# A nanobody against an L7Ae-like ribosomal protein

The starting design was a 117-residue nanobody that sat against a helix, a loop and a strand of its target, the 50S ribosomal protein L7Ae-like protein from Candidatus Cloacimonadota. All structures and binding effects described here were computed, and none was measured.

Target sequence: MDNEEKKSHIINLMQFARKAGKMVSGTDACLRDLRKNNLKLIIIAEDTSPKTVKRITDARNVLENFVPIIRWGTQKELSIALGLPVSGIFGIKDGQFAAKLLEYYSN

Starting nanobody: QVQLQESGGGLVQPGGSLRLSCAASGFTFSDTDMRWYRQAPGEEREFVAFISDDGSITNYADSVKGRFTISRDNGKNTLYLQMNSLKPEDTAVYFCVAGLSDITLSWGQGTQVTVSS

Folding the sequences together gives this model.
Amino acid sequence: MDNEEKKSHIINLMQFARKAGKMVSGTDACLRDLRKNNLKLIIIAEDTSPKTVKRITDARNVLENFVPIIRWGTQKELSIALGLPVSGIFGIKDGQFAAKLLEYYSN
Amino acid sequence: QVQLQESGGGLVQPGGSLRLSCAASGFTFSDTDMRWYRQAPGEEREFVAFISDDGSITNYADSVKGRFTISRDNGKNTLYLQMNSLKPEDTAVYFCVAGLSDITLSWGQGTQVTVSS
């Protein structure tokens, strides 16, 4: 699978997750859902500020249920593809979407 | 090579105590958040306790609060779990777990704890 095909698969899965109501975006929204144990995966755009990344990782690290984090894409690219205001933090609320995203990310 | 070696498990009566140890090597232990998990037969792995790299932050599952204490000795690269007031429902394989990756946790092989009268 080449990088453009991989990128298309990841973006399509994120769009499907949003359409299905299984995604949240934005730092504060993701922190709220993370603390409620509602997230199965966090996607942090690679150009997200270190301060914001640290807020997310600190909150994740102390939780009972481990939530994987991937660094992928840019804020502009992901936000445009999803039709959302610019954000660097996206949360996936569904385990099947999360597992498939991780599969494409690792391959 | 990351290695996590648990010890200290065994058979104990209800109300008894055990202290688990986990010897860590192959990574910088003092920079790594650590956890204990457990798994009873036929069940999913369950969070037990968390300790931050410098030991300043701890967290516990509700089922073990007040009975279990997580600690670490960064000078000896060792993680501990002191388990007091043990109950039959604490019977499980206990795993030492290292937060070396944002995607997956690194797991030890586990040590069996059996609480039975």

Residues are numbered sequentially along each chain, without an antibody numbering scheme. In CDR1, D33 and R35 hydrogen-bonded to target N61. In CDR2, F50 lay against target N61 and V62, and N59 bonded to the backbone of V62. Framework residues Y37 and F47 met target E64, which also lay near the binder's like-charged D62. In CDR3, D102 engaged target R60 and I69, I103 rested on target I70 and Y105, and L105 on target F66.

Each round applied replacements to the running best, initially this design.

## The target's helix and strand

Round 1 introduced F50I/I103L, altering the side chains that lay against target N61 and V62 and against target I70 and Y105, respectively. Compared with the running best, the variant showed a large predicted loss of affinity. No reliable pose emerged. Both positions stayed hydrophobic, which suggested that shape mattered at one or both.

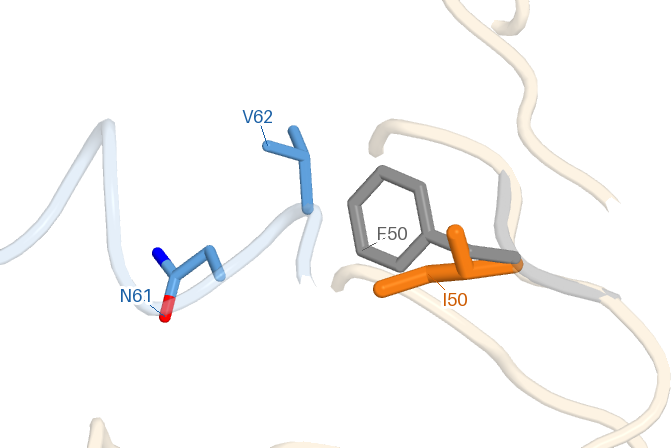
F50I near target N61 and V62, overlaid on the earlier pose, with the old side chain gray, the new one orange and target residues blue. The close-ups each come from a single predicted structure, whose polar contacts are dashed; the description keeps to bonds found in a majority of the models.

Round 2 tested D102Y/I103F/T104G in CDR3. D102 had formed a salt bridge with target R60, I103 had covered target I70 and Y105, and T104 had grazed target F66. The combination strongly disfavored predicted binding and left the pose uncertain. Adjacent aromatic rings and a flexible glycine may have distorted the loop.

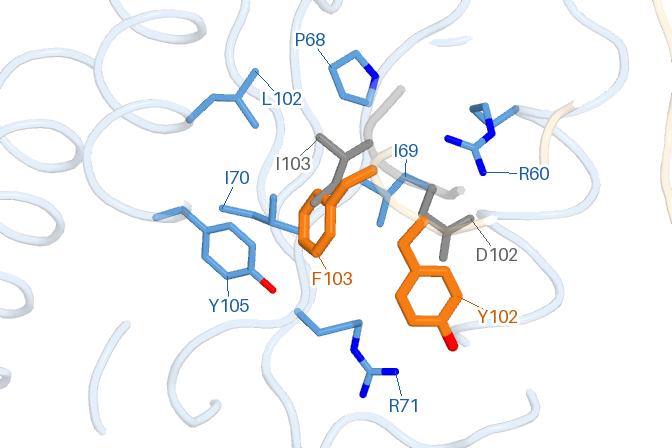
D102Y/I103F overlaid on the earlier pose, near target R60, I69, I70 and Y105.

In round 3, D33Q/I57F/I103Y changed a hydrogen-bond partner of target N61, a marginal contact with target V62 and the residue on target I70 and Y105. When modeled, the complex was greatly destabilized. Without a dependable pose, crowding by the new rings remained only a possibility.

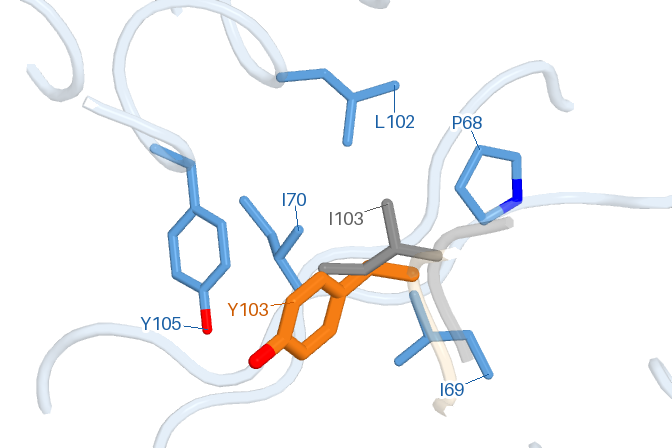
I103Y beside target P68, I70 and Y105.

Round 4 combined F50L/S101R, replacing the ring on target N61 and V62 and a serine that brushed target F66. For this pair, predicted binding was much lower. The nanobody could not be placed with confidence, so neither replacement could be singled out.

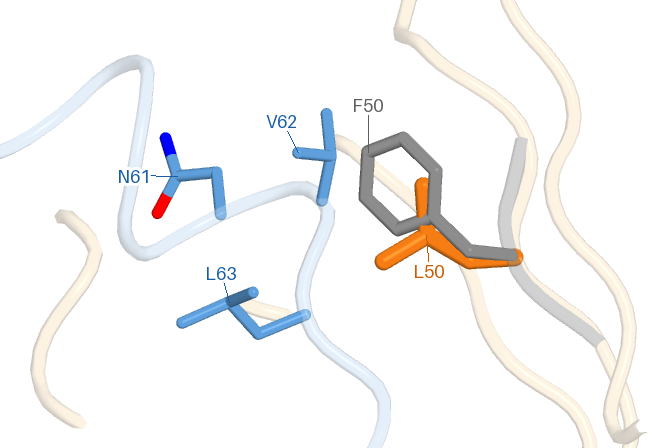
F50L overlaid on the earlier pose, near target N61, V62 and L63.

Round 5 paired R35H/F50L, at residues that had bonded to the backbone of target N61 and lain against target N61 and V62. The variant showed a large predicted loss of affinity relative to the running best. Its pose was unresolved, but histidine may have been too short to reach the backbone as arginine had.

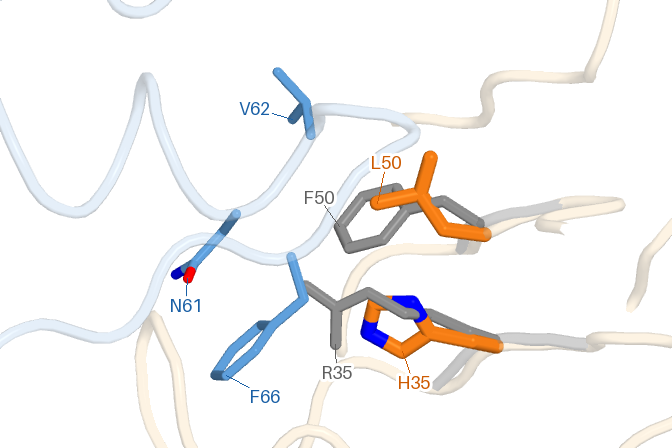
R35H/F50L overlaid on the earlier pose, near target N61, V62 and F66.

Round 6 introduced D33N/F50L, where both original residues had contacted target N61 and F50 had also touched V62. The pair favored predicted binding and became the running best. N33 only grazed target N61, while L50 and I57 nestled against target V62. R35 traded its bond to target N61 for bonds to the backbone of L63 and E64. The smaller leucine may have allowed this adjustment, although its two earlier appearances showed that it was no guarantee of a gain.

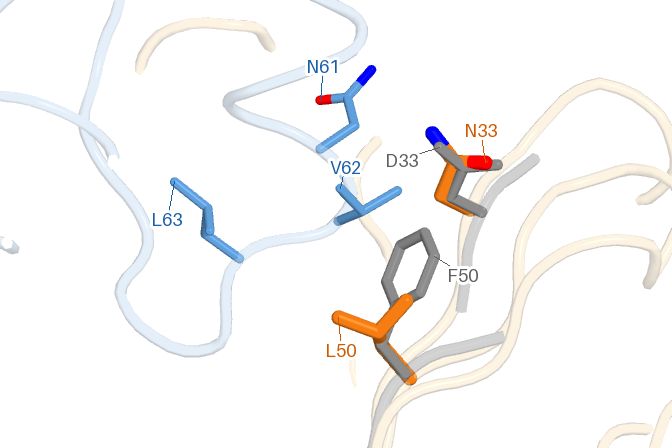
D33N/F50L beside target N61, V62 and L63.

## CDR3 and the surface from R60 to R71 of the target

Round 7 tested T104G/L105F, at residues that touched target F66 lightly and closely, respectively. The modeled complex was greatly destabilized, with no trustworthy pose. Added flexibility or added bulk could have disturbed the fit around target F66.

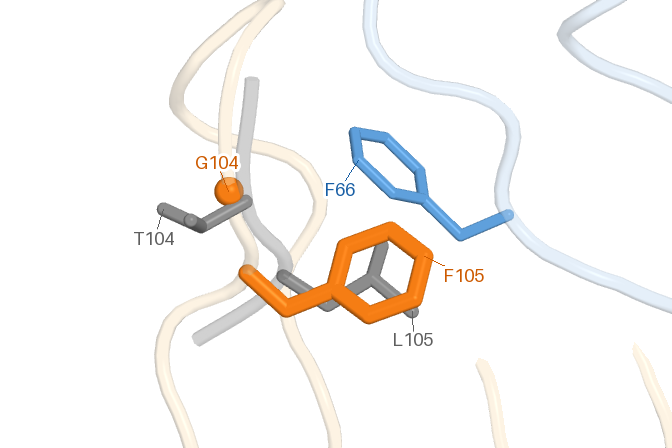
T104G/L105F beside target F66.

In round 8, L50D/I103S/L105N put polar groups where hydrophobic ones had covered target V62, I70, Y105 and F66. Predicted binding was much lower. No clear pose formed, plausibly because polar side chains give up water at a cost that nonpolar partners cannot repay.

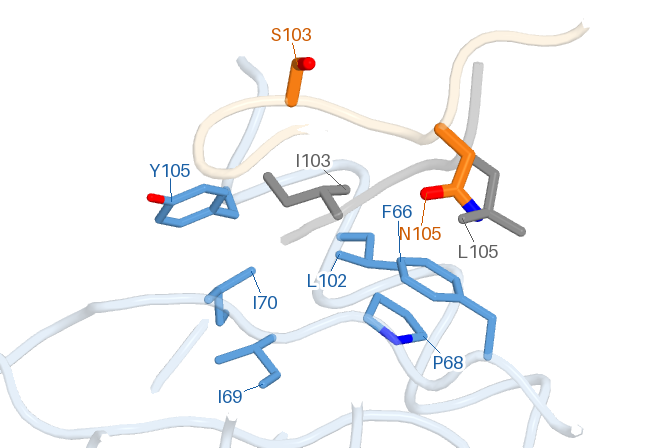
I103S/L105N overlaid on the earlier pose, near target F66, I70 and Y105.

Round 9 introduced N33Q/D102L. N33 had scarcely met target N61, while D102 had made a salt bridge with target R60 and backbone bonds to R60 and I69. Against the running best, the variant showed a predicted gain in affinity and was carried forward. Q33 lay against target N61 and hydrogen-bonded to it. The new leucine lost the salt bridge but kept both backbone bonds and rested on target I69 and R71. R35 also reached target F66, and L50 reached target L63. The added contacts apparently outweighed the lost charge pair.

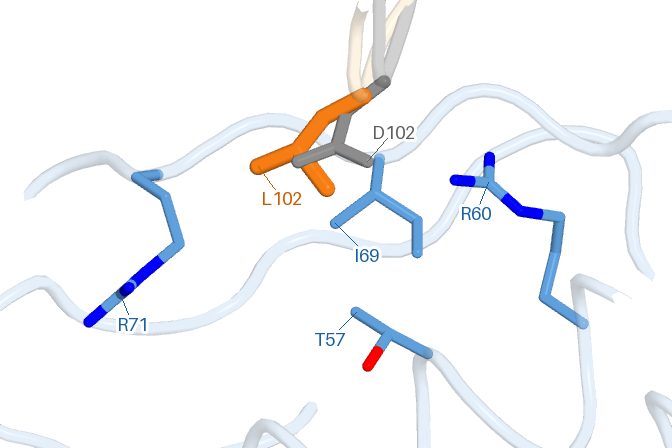
D102L among target T57, R60, I69 and R71.

Round 10 applied G99Q/L102D, at a glycine without lasting target contact and the leucine on target I69 and R71. The pair had an essentially neutral influence on predicted binding and was not retained. Q99 bonded to target N61 and lay on F66, D102 restored the salt bridge, Y37 bonded to the backbone of target E64, and I103 reached target P68 and L102. However, R35, L50 and I57 lost packing against target F66, L63 and V62, so gains and losses may have cancelled.

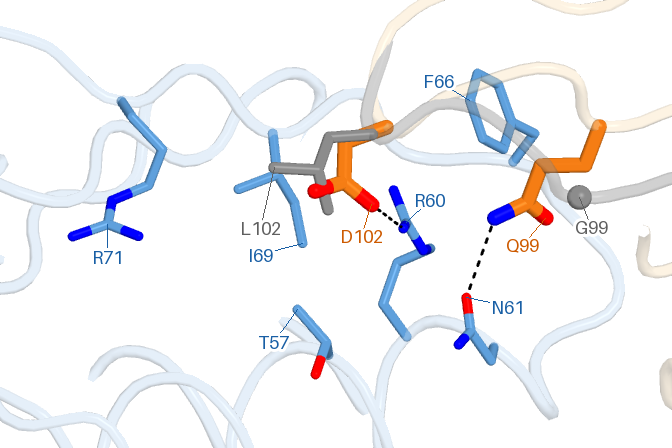
G99Q/L102D near target R60, N61, F66 and I69.

Round 11 tested S52N/G99Q, at two residues lacking steady contact with the target. The modeled complex was destabilized. Q99 again met target N61 and F66, N52 found no partner, and L50 lost target L63. These contacts did not clearly explain the decline.

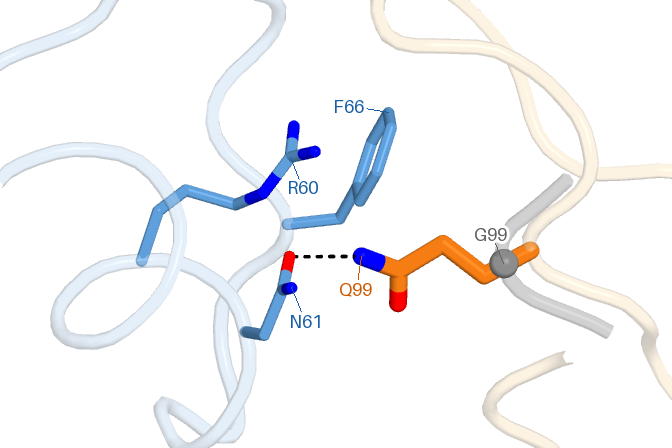
G99Q beside target R60, N61 and F66.

In round 12, L50M/S101T/I103F replaced the leucine on target V62 and L63, the serine skimming target R60 and F66, and the isoleucine on target I70 and Y105. Predicted binding was much lower. F103 spread across target P68, I70, L102 and Y105, and T101 brushed target F66. M50 merely grazed target N61, and both it and I57 were off V62, while R35 lost target F66. Broader contact at one end seemingly could not offset weaker packing at the other.

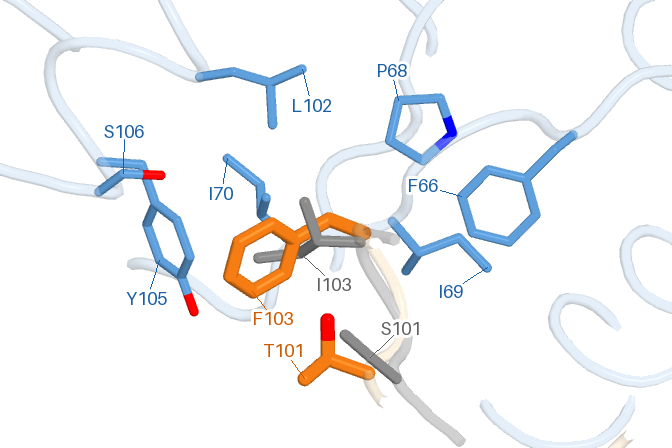
S101T/I103F near target F66, P68, I70, L102 and Y105.

Round 13 combined S101R/T104G, where both residues had lightly touched target F66 and S101 had also skimmed R60. The variant showed a large predicted loss of affinity against the running best. R101 only brushed target F66 and P68 through I70, and G104 remained marginal. The contacts offered little explanation, though these positions may have helped shape CDR3.

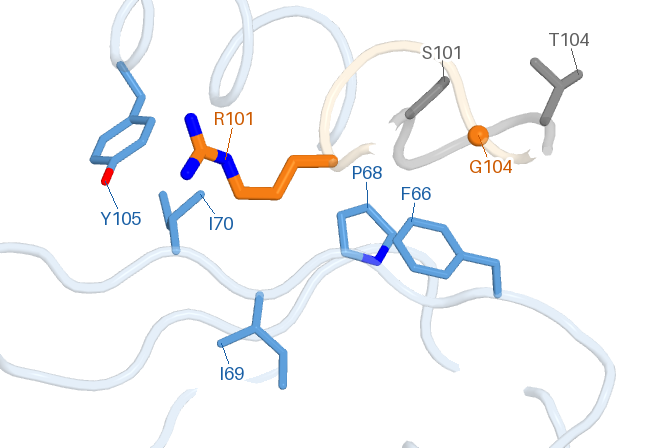
S101R/T104G near target F66, P68, I69 and I70, with the old binder overlaid on the new pose.

Round 14 introduced Q33D/L102E/T104G, at the partner of target N61, the leucine on target I69 and R71, and the threonine near target F66. The set strongly disfavored predicted binding. The nanobody adopted a different pose, with D33 against target P50, E102 bonded to target T27 and T52, and G104 out of contact. This shift suggested that the original fit had been undermined.

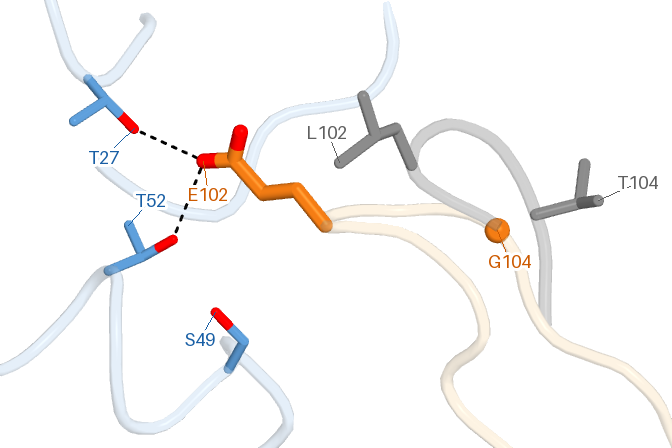
L102E/T104G with target T27, S49 and T52, with the old binder overlaid on the new pose.

Round 15 tested Q33N/G99Q/L102E. Q33 had bonded to target N61, G99 had lacked a steady partner, and the leucine had lain on target I69 and R71. When modeled, the complex was stabilized, and this variant became the running best. Q99 took over the bond to target N61 from position 33 and also rested on target F66. E102 kept the backbone bonds and formed a salt bridge with target R60. Y37 bonded to the backbone of target E64, while L50 lost target L63. Q99 and E102 had each appeared without a gain, so the benefit probably depended on the combination.

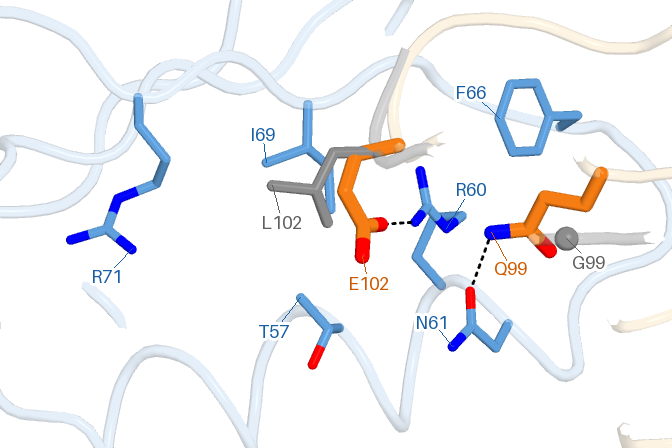
G99Q/L102E near target R60, N61, F66 and I69.

## The target's loop and its flanks

In round 16, R35T/N59M/T104L replaced the arginine engaging target L63, E64 and F66, the asparagine bonded to the backbone of target V62, and the threonine near target F66. Predicted binding was much lower, and no credible pose was found. Threonine's short reach and methionine's lack of a donor group probably cost bonds to the target backbone.

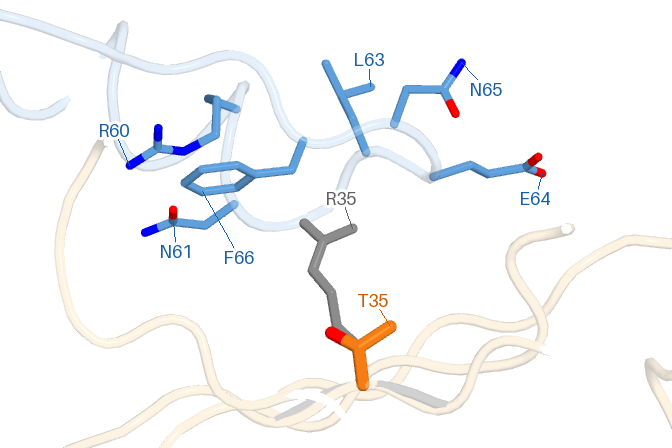
R35T overlaid on the earlier pose, near target N61, L63, E64 and F66.

Round 17 applied L50I/E102L, at the contact with target V62 and the salt bridge to target R60. The variant showed a predicted loss of affinity relative to the running best. I50 still met target V62, and the new leucine kept the backbone bonds without the salt bridge. Q99 gained a bond to the backbone of target N61, but Y37 and N59 lost theirs to target E64 and V62. Since leucine at 102 had accompanied a gain earlier, its value probably depended on its surroundings.

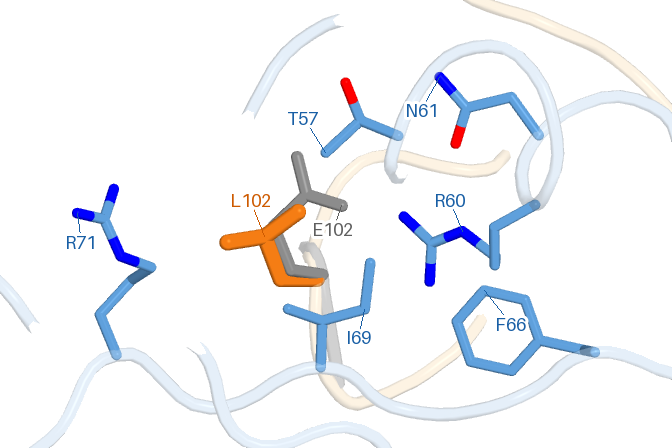
E102L near target R60, I69 and R71.

Round 18 combined S101G/E102Q/I103F, altering the light contact with target F66, the charge paired with target R60 and the packing on target I70 and Y105. The set strongly disfavored predicted binding and gave no reliable pose. Simultaneous changes in flexibility, charge and bulk may have unsettled CDR3.

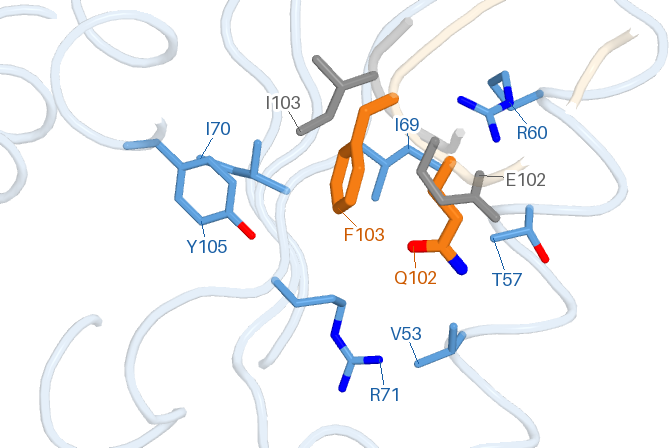
E102Q/I103F near target R60, I69, I70 and Y105.

## What the target asks of a binder

The best design came from round 15. It carried D33N/F50L/G99Q/D102E relative to the start, and was predicted to bind far better, through a confidently modeled interface.

Final nanobody: QVQLQESGGGLVQPGGSLRLSCAASGFTFSDTNMRWYRQAPGEEREFVALISDDGSITNYADSVKGRFTISRDNGKNTLYLQMNSLKPEDTAVYFCVAQLSEITLSWGQGTQVTVSS

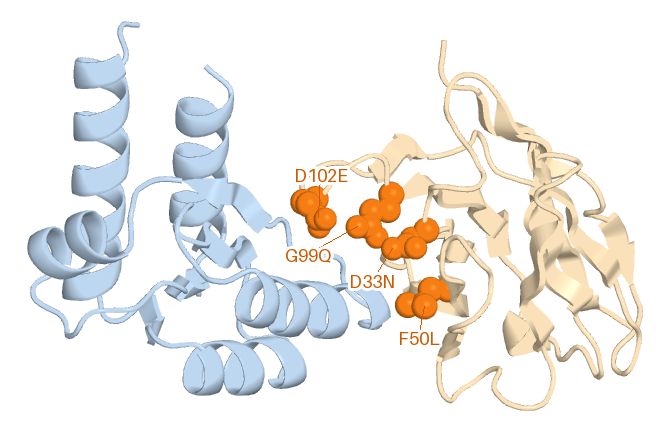
The whole final complex, with the target pale blue, the binder pale orange and side chains that differ from the start as orange spheres.

The predictions favored hydrogen-bond donors able to reach the backbone of target V62, L63 and E64, supplied by binder N59, R35 and Y37. They also favored an amide bonded to target N61, from glutamine at binder position 99 or 33. Hydrophobic side chains supplied much of the packing: binder L50 on target V62, I103 on target I70 and Y105, and L105 on target F66, with F47 against target E64. Binder position 102 bonded through its backbone to target R60 and I69, and accepted either an acid or leucine, with glutamate in the best combination.

The predictions disfavored designs that shortened binder R35, made the hydrophobic positions polar, or altered binder S101, I103, T104 or L105. Because every round changed several residues, these cautions applied to combinations, and no single replacement was shown to be responsible.